# Redesigning a minibinder against Bordetella thioredoxin

Target, Bordetella thioredoxin: MNRRTLLRSLCTLGGAAAAGAALASKAAGTPSPDPAAALLAQAYPDLEGRSQALSQWKGRPMLVNFWATWCAPCVKEMPELDALSRRYPRVQFVGLAIDTSPNVVKFVAKVPVSYPLLTAGMASIGLMRSLGNGPGGLPFTVVLAADGSIRKQILGPVDPSELDSVLAQLSG

Starting binder: MDFMDYFKDKLSDEEYEKLKKMYKEFIEILKKSGKYDGKKFELMPGFMQYLKNQLDDEDFKEIEEAFEKGVDERIEKLQ

Here is the predicted structure of the unmutated complex.
């Protein structure tokens, strides 16, 4: 059943020129008018299953990092993000995992960070893309000023010295 | 490590090769739109959203489950 259905669907997608055009059209046509406000309106479970609203941190500069346990470049940069979070305690760091809570719990037992990790899951991909991440890639970092405006968007690993400069400006 | 490696041995060889072909087609779509520079980031979230739009729910669920098995196996090996 599943094997036969999967093969048929994959073969059907082989005519991807038409499907590809539709996909590209849909992606291009749906930018959020204020994606930072949409992000701050979200609530996601923490690793204990409690819903945590991002709005609880309004009024502080924020660094929001979209990541996953299976994302090697995400994991590689986590120690640097953790160090920055301790260096700039006035900036609220938040990790939004495109992952499941069980995976993140297992992972952080070995690779802890000091800032909150929330499981935003696959449902958050559309919002992540509207924040300036057109391809839907990881890692993706959004830095918000205290007033909620976007100061920086970084698709791919952060440059620690560049990020340090932005965070210093927001803290001072 | 490419996220496609998480599917290795979790799908039949034929299914895996077809999934790789779909990924190459997704990459070509991104290149034509100017949204892809190729080497800085993992595209699994964008690709999963693309697959969700192309496949029926049962096929998509099978792909999700295969990926989760690969991730679970990788996390266990970090022990």
């Amino acid at each position: 059943m599943n094997r036969r259905t999967l093969l048929r669907s994959l073969c059907t997608l082989g005519g991807a020129a038409a499907a590809g055009a539709a996909l590209a059209s849909k992606a291009a046509g749906t930018p959020s008018p204020d994606p930072a406000a949409a992000l701050l309106a979200q609530a996601y479970p923490d690793l204990e299953g409690r819903s945590q609203a991002l709005s609880q941190w309004k009024g502080r500069p924020m660094l929001v990092n979209f990541w996953a346990t299976w994302c090697a470049p995400c994991v590689k940069e986590m120690p640097e993000l953790d160090a920055l979070s301790r260096r700039y305690p006035r900036v609220q760091f938040v990790g939004l995992a495109i992952d499941t809570s069980p995976n993140v719990v297992k992972f952080v037992a070995k690779v802890p960070v000091s800032y909150p990790l929330l499981t935003a899951g696959m449902a958050s991909i559309g919002l992540m893309r509207s924040l300036g991440n057109g391809p839907g890639g990881l890692p993706f970092t959004v830095v918000l000023a205290a007033d909620g405006s976007i100061r920086k968007q970084i698709l791919g690993p952060v440059d620690p010295s560049e990020l340090d400069s932005v965070l210093a400006q927001l803290s001072g | 490590m490419d996220f496609m490696d998480y599917f290795k041995d979790k799908l039949s060889d034929e299914e895996y090769e077809k999934l790789k072909k779909m990924y190459k087609e997704f990459i070509e779509i991104l290149k034509k739109s100017g949204k892809y520079d190729g080497k800085k980031f993992e595209l699994m979230p964008g690709f999963m959203q693309y697959l969700k739009n192309q496949l029926d729910d049962e096929d998509f669920k099978e792909i999700e489950e295969a990926f989760e098995k690969g991730v679970d196996e990788r996390i266990e090996k970090l022990q």

All structures and effects on binding described here were computationally predicted, not measured.

## The Trp70 surface and the target's N-terminal region

For the mutant combining Leu30Pro, Glu42Ala, Gln49Asn and Phe67Glu, predicted binding deteriorated sharply. It could not be placed reliably on the target. Binder Leu30, Glu42, Gln49 and Phe67 had contacted target Pro135, Pro73, Arg129 and Trp70, respectively. A proline within a helix or a charge replacing an aromatic ring could each have been costly.

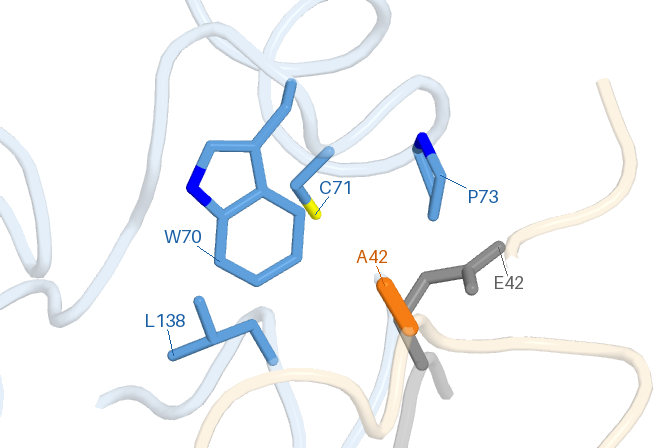
Glu42Ala beside target Trp70, Cys71, Pro73 and Leu138, with the old side chain gray, the new one orange and target residues blue. The close-ups each come from a single predicted structure, whose polar contacts are dashed; the discussion ignores those that don't recur across predictions.

The computed effect of Glu14Gln, Lys18Glu and Leu55Gly was strongly unfavorable. Again no dependable pose emerged. Binder Glu14 and Lys18 had rested on target Leu7, and Leu55 on Ser9. Glycine may have loosened the loop at 55.

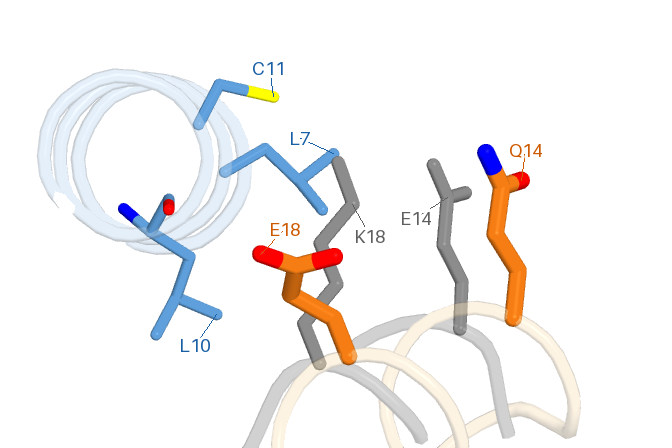
Lys18Glu and Glu14Gln overlaid on the earlier pose, near target Leu7, Leu10 and Cys11.

With Lys35Val, Gln54Phe and Leu55Asn, binding was likely far worse than the incumbent's, still the starting design. The old side chains had touched target Gly134, Leu13 and Ser9, and the new arrangement was uncertain. Like the preceding mutant, this one removed binder Leu55, a possible shared cause.

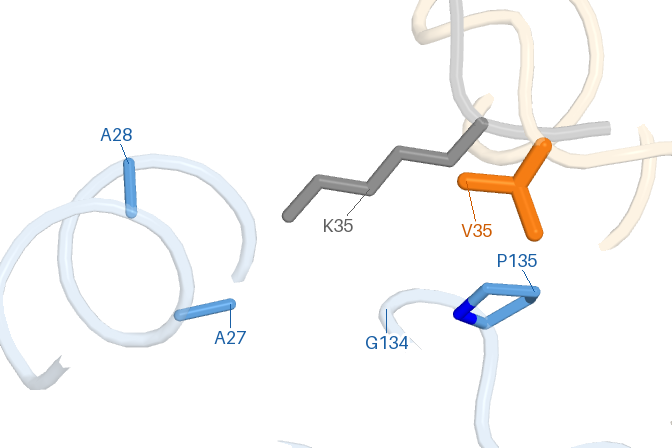
Lys35Val overlaid on the earlier pose, near target Ala27, Gly134 and Pro135.

## Around the target's Pro135 loop

The Gly46Ser, Asp56Gln and Glu68Gln mutant gained predicted affinity and became the incumbent. Binder Gly46 had made only a backbone hydrogen bond to target Gly136, whereas serine, with its small hydroxyl, bonded to Arg129 and the backbone of Pro135 and Gly136. Binder Gln68 found target Asn103, while Gln56 had no lasting contact. The pose also shifted, pairing binder Asp72 with target Lys106, so the credit could not be divided.

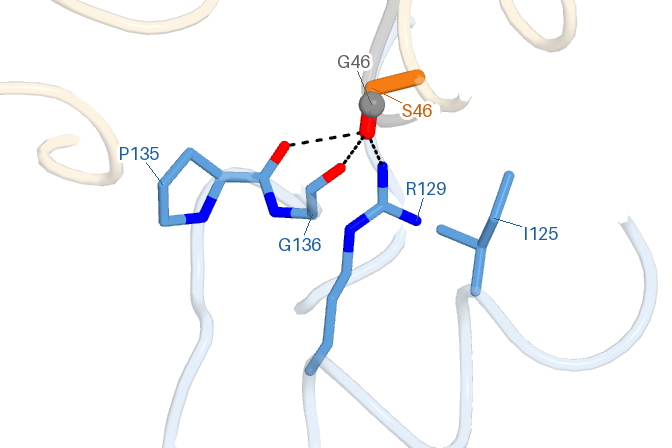
Gly46Ser beside target Ile125, Arg129, Pro135 and Gly136.

Introducing Met22Asn, Phe41His, Phe67Trp and Leu78Phe gave the target a looser predicted partner. Binder Phe41 had covered target Pro135, Gly137 and Leu155, but the smaller, more polar histidine kept only Leu155. That loss may have outweighed binder Phe78's added reach to target Val75 and Val111. Binder Trp67 stayed on target Trp70, and position 22 remained out of contact.

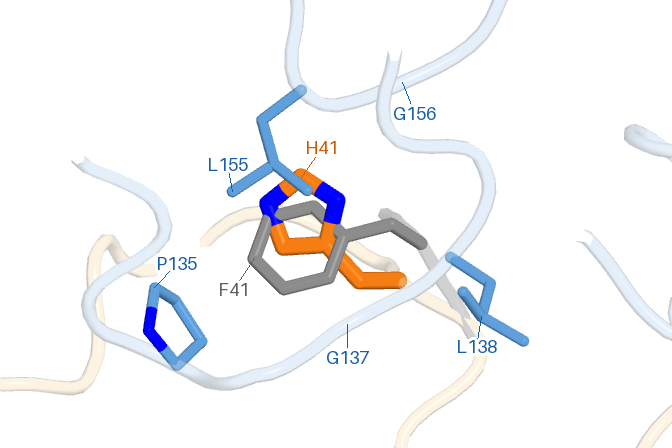
Phe41His beside target Pro135, Gly137, Leu138 and Leu155.

With Lys35Leu, Glu42Phe and the reversions Ser46Gly and Gln56Asp, binding probably deteriorated. Binder Phe42 kept its backbone bond to target Leu138 and added packing there, and Leu35 still touched Gly134. Glycine at 46, however, gave up the bonds to target Arg129 and Pro135, which may have contributed.

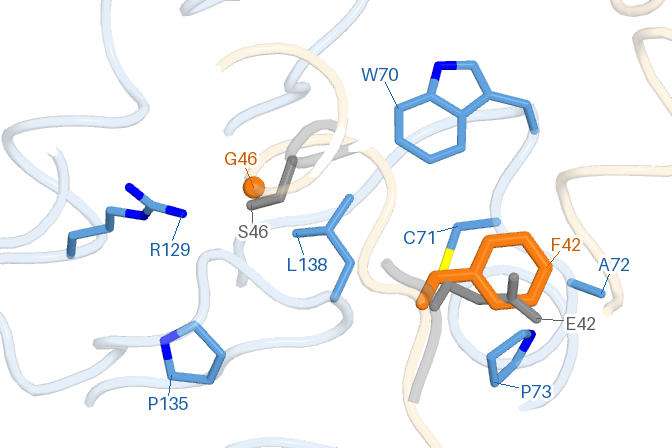
Glu42Phe and Ser46Gly with target Trp70, Pro73, Arg129, Pro135 and Leu138.

Ser46Val, Gln49Phe and Gln54Glu were together unfavorable in the prediction. Binder Val46 merely leaned on target Gly136 and Phe49 lost steady contact, so neither bonded to Arg129. In the shifted pose, binder Glu54 formed a salt bridge with target Arg3, apparently too little to compensate.

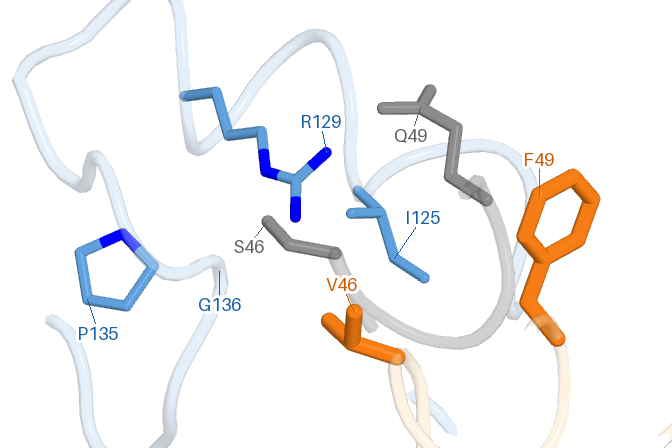
Ser46Val and Gln49Phe beside target Ile125, Arg129, Pro135 and Gly136.

The Ile29Leu and Lys35Glu mutant likely bound about as well as the incumbent and was not kept. Binder position 29 stayed clear of the target, and Glu35 only grazed target Gly134 and Pro135. Reversing that charge seemed to matter little.

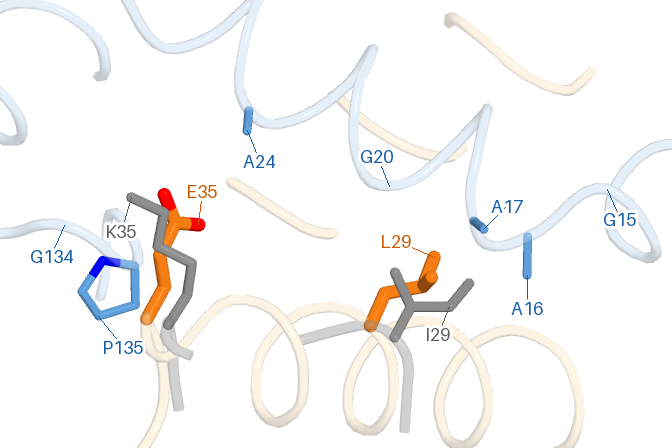
Lys35Glu and Ile29Leu with target Gly20, Ala24, Gly134 and Pro135.

## The binder's last helix and the target's Phe107 patch

The mutant carrying Lys35Phe, Asn53His, Val71Leu and Leu78Phe lost a great deal of predicted affinity. The pose moved, and binder Phe78 exchanged target Phe107 for Val111. Yet binder Phe35 added target Ala27 and Pro135, His53 reached Ala19, and Leu71 stayed on Trp70. The contacts did not explain so large a drop.

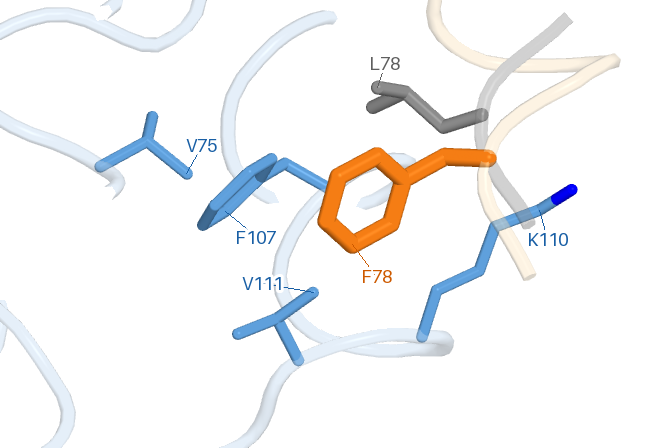
Leu78Phe beside target Val75, Phe107, Lys110 and Val111.

Building in Lys35Leu and Ile75Leu made a tighter predicted partner, which became the incumbent. Binder Leu75 kept target Asn103 and Lys106 and added Phe107, although a backbone bond to Lys110 disappeared as the pose shifted. Leucine branches farther from the backbone than isoleucine, which may have helped it reach the ring. Binder Leu35 touched target Gly134 as lysine had, and its own contribution remained unresolved.

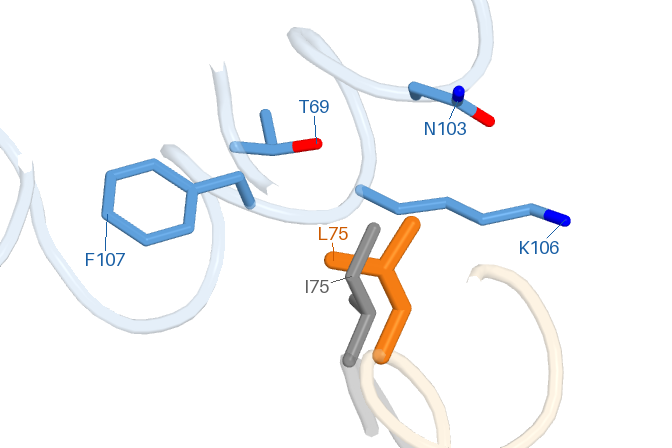
Ile75Leu beside target Thr69, Asn103, Lys106 and Phe107.

## Between the target's Arg129 and Leu155

For Ser46Pro with Asn53Glu, binding probably persisted unchanged, and the incumbent stayed. Binder Pro46 replaced serine's hydrogen bonds with packing against target Pro135 and Gly136, while Glu53 only brushed Arg4. Those bonds therefore seemed dispensable, perhaps because a compact proline suits the start of a helix.

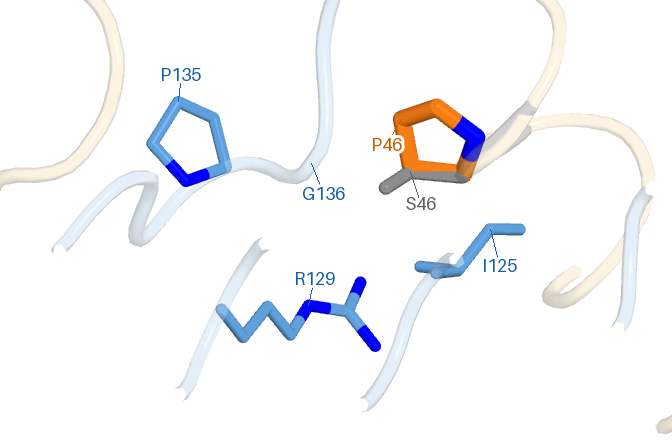
Ser46Pro beside target Ile125, Arg129, Pro135 and Gly136.

The predicted effect of Leu35Met, Leu43Arg, Ser46Phe and Leu75Ser was heavily unfavorable. Binder Met35 and Arg43 both engaged target Pro135, and Phe46 spread over Ile125, Met128 and Arg129. But binder Ser75 left target Phe107, and the pose shifted, separating binder Glu42 from target Pro73 and Gln68 from Asn103. Excess bulk at 46 and lost packing at 75 were both plausible causes.

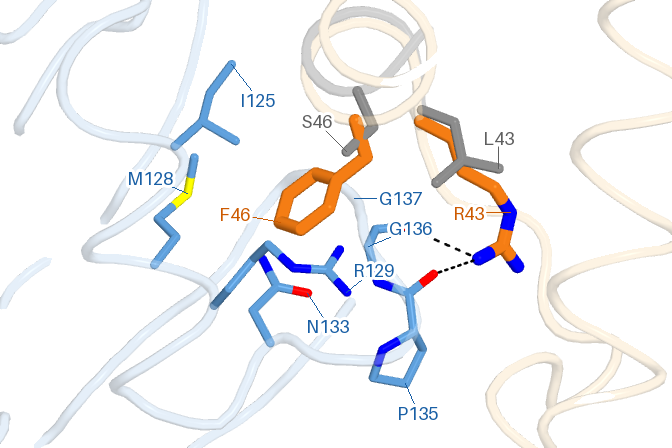
Ser46Phe and Leu43Arg with target Ile125, Met128, Arg129, Pro135 and Gly136.

With Asp37Pro, Phe41Met, Gln49Glu and Asn53Glu, binding was likely better than the incumbent's, and this mutant replaced it. Binder Pro37 settled on target Pro135, while the flexible Met41 left that residue for Gly137 and Leu138 and kept Leu155. Binder Glu49 turned a hydrogen bond with target Arg129 into a salt bridge, and Glu53 paired with Lys26. Both acids suited their basic neighbors, though Glu53 had brought no net gain alongside Pro46, and no single change could claim the improvement.

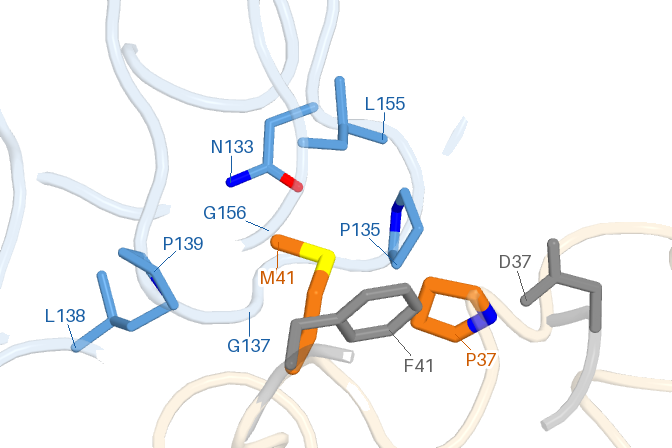
Phe41Met and Asp37Pro, with the old binder overlaid on the new pose, near target Pro135, Gly137, Leu138 and Leu155.

## The interface edges at target Leu10 and Leu155

The Leu43Ala, Leu55Met and Glu62Arg mutant lost predicted affinity. Binder Leu55 had rested on target Leu10 and Glu62 on Leu6, and neither replacement held its contact. Position 43 was peripheral before and after, so weaker packing on the target's N-terminal helix seemed the likelier cause.

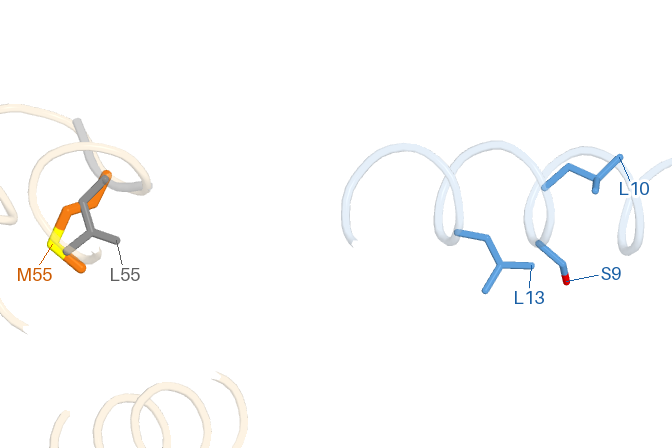
Leu55Met beside target Ser9, Leu10 and Leu13.

Combining Ile29Ser, Met41Tyr, Ser46Ala and Glu53Trp gave a much looser predicted partner. Binder Ser29 abandoned isoleucine's nonpolar contacts with target Ala19, Gly20 and Leu23, and Trp53 lost the bridge to Lys26. Binder Tyr41 bonded to the backbone of target Leu155 but left Leu138, while Ala46 made no hydrogen bonds. These losses probably added up.

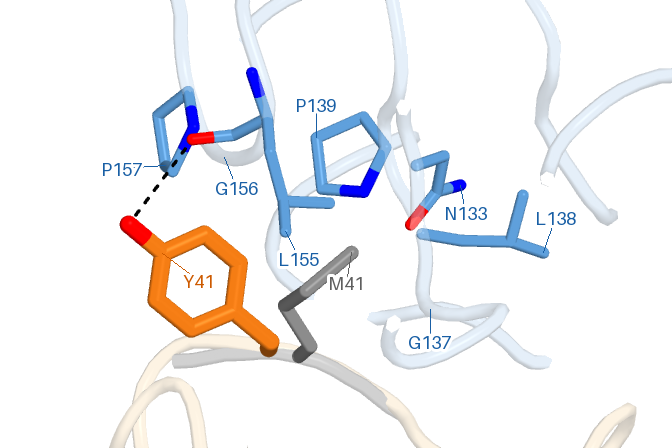
Met41Tyr beside target Gly137, Leu138, Leu155 and Gly156.

## What the target wants

The best design carried Lys35Leu, Asp37Pro, Phe41Met, Gly46Ser, Gln49Glu, Asn53Glu, Asp56Gln, Glu68Gln and Ile75Leu. It had a confidently modelled interface and was predicted to bind far better than the start.

Final binder: MDFMDYFKDKLSDEEYEKLKKMYKEFIEILKKSGLYPGKKMELMPSFMEYLKEQLQDEDFKEIEEAFQKGVDERLEKLQ

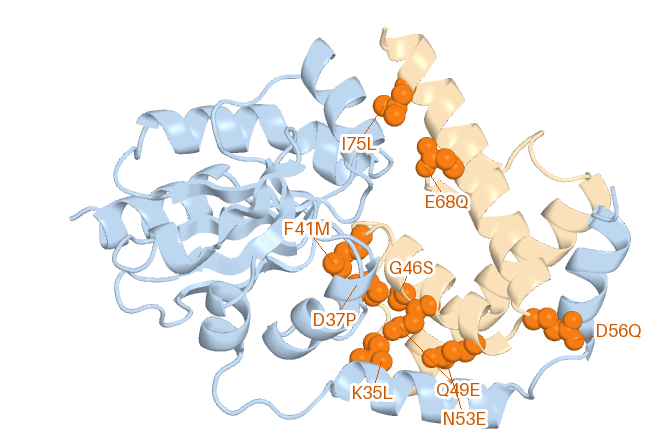
The final complex, with the target pale blue, the binder pale orange and side chains that differ from the start as orange spheres.

The predictions favored a largely nonpolar interface. Binder Phe3, Tyr6, Met44, Pro45, Phe67 and Val71 surrounded target Trp70, while Glu42 lay against Cys71 and Pro73 and bonded backbone to backbone with Leu138. Near the target's Pro135 loop and Leu155, the favored binder had proline at 37, methionine at 41 and a compact serine at 46, where proline was also tolerated. Binder Leu75 and Leu78 covered target Phe107, Ile29 met Leu23, and Leu55 met Leu10.

The favored polar contacts were binder Glu49 with target Arg129, Glu53 with Lys26, and Gln68 with Asn103. The predictions argued against aromatics at binder positions 46, 49, 53 and 78, polar rings at 41, serine at 29 or 75, and replacing Leu55. Each of these was tested only alongside other changes, so the warnings remain inferences.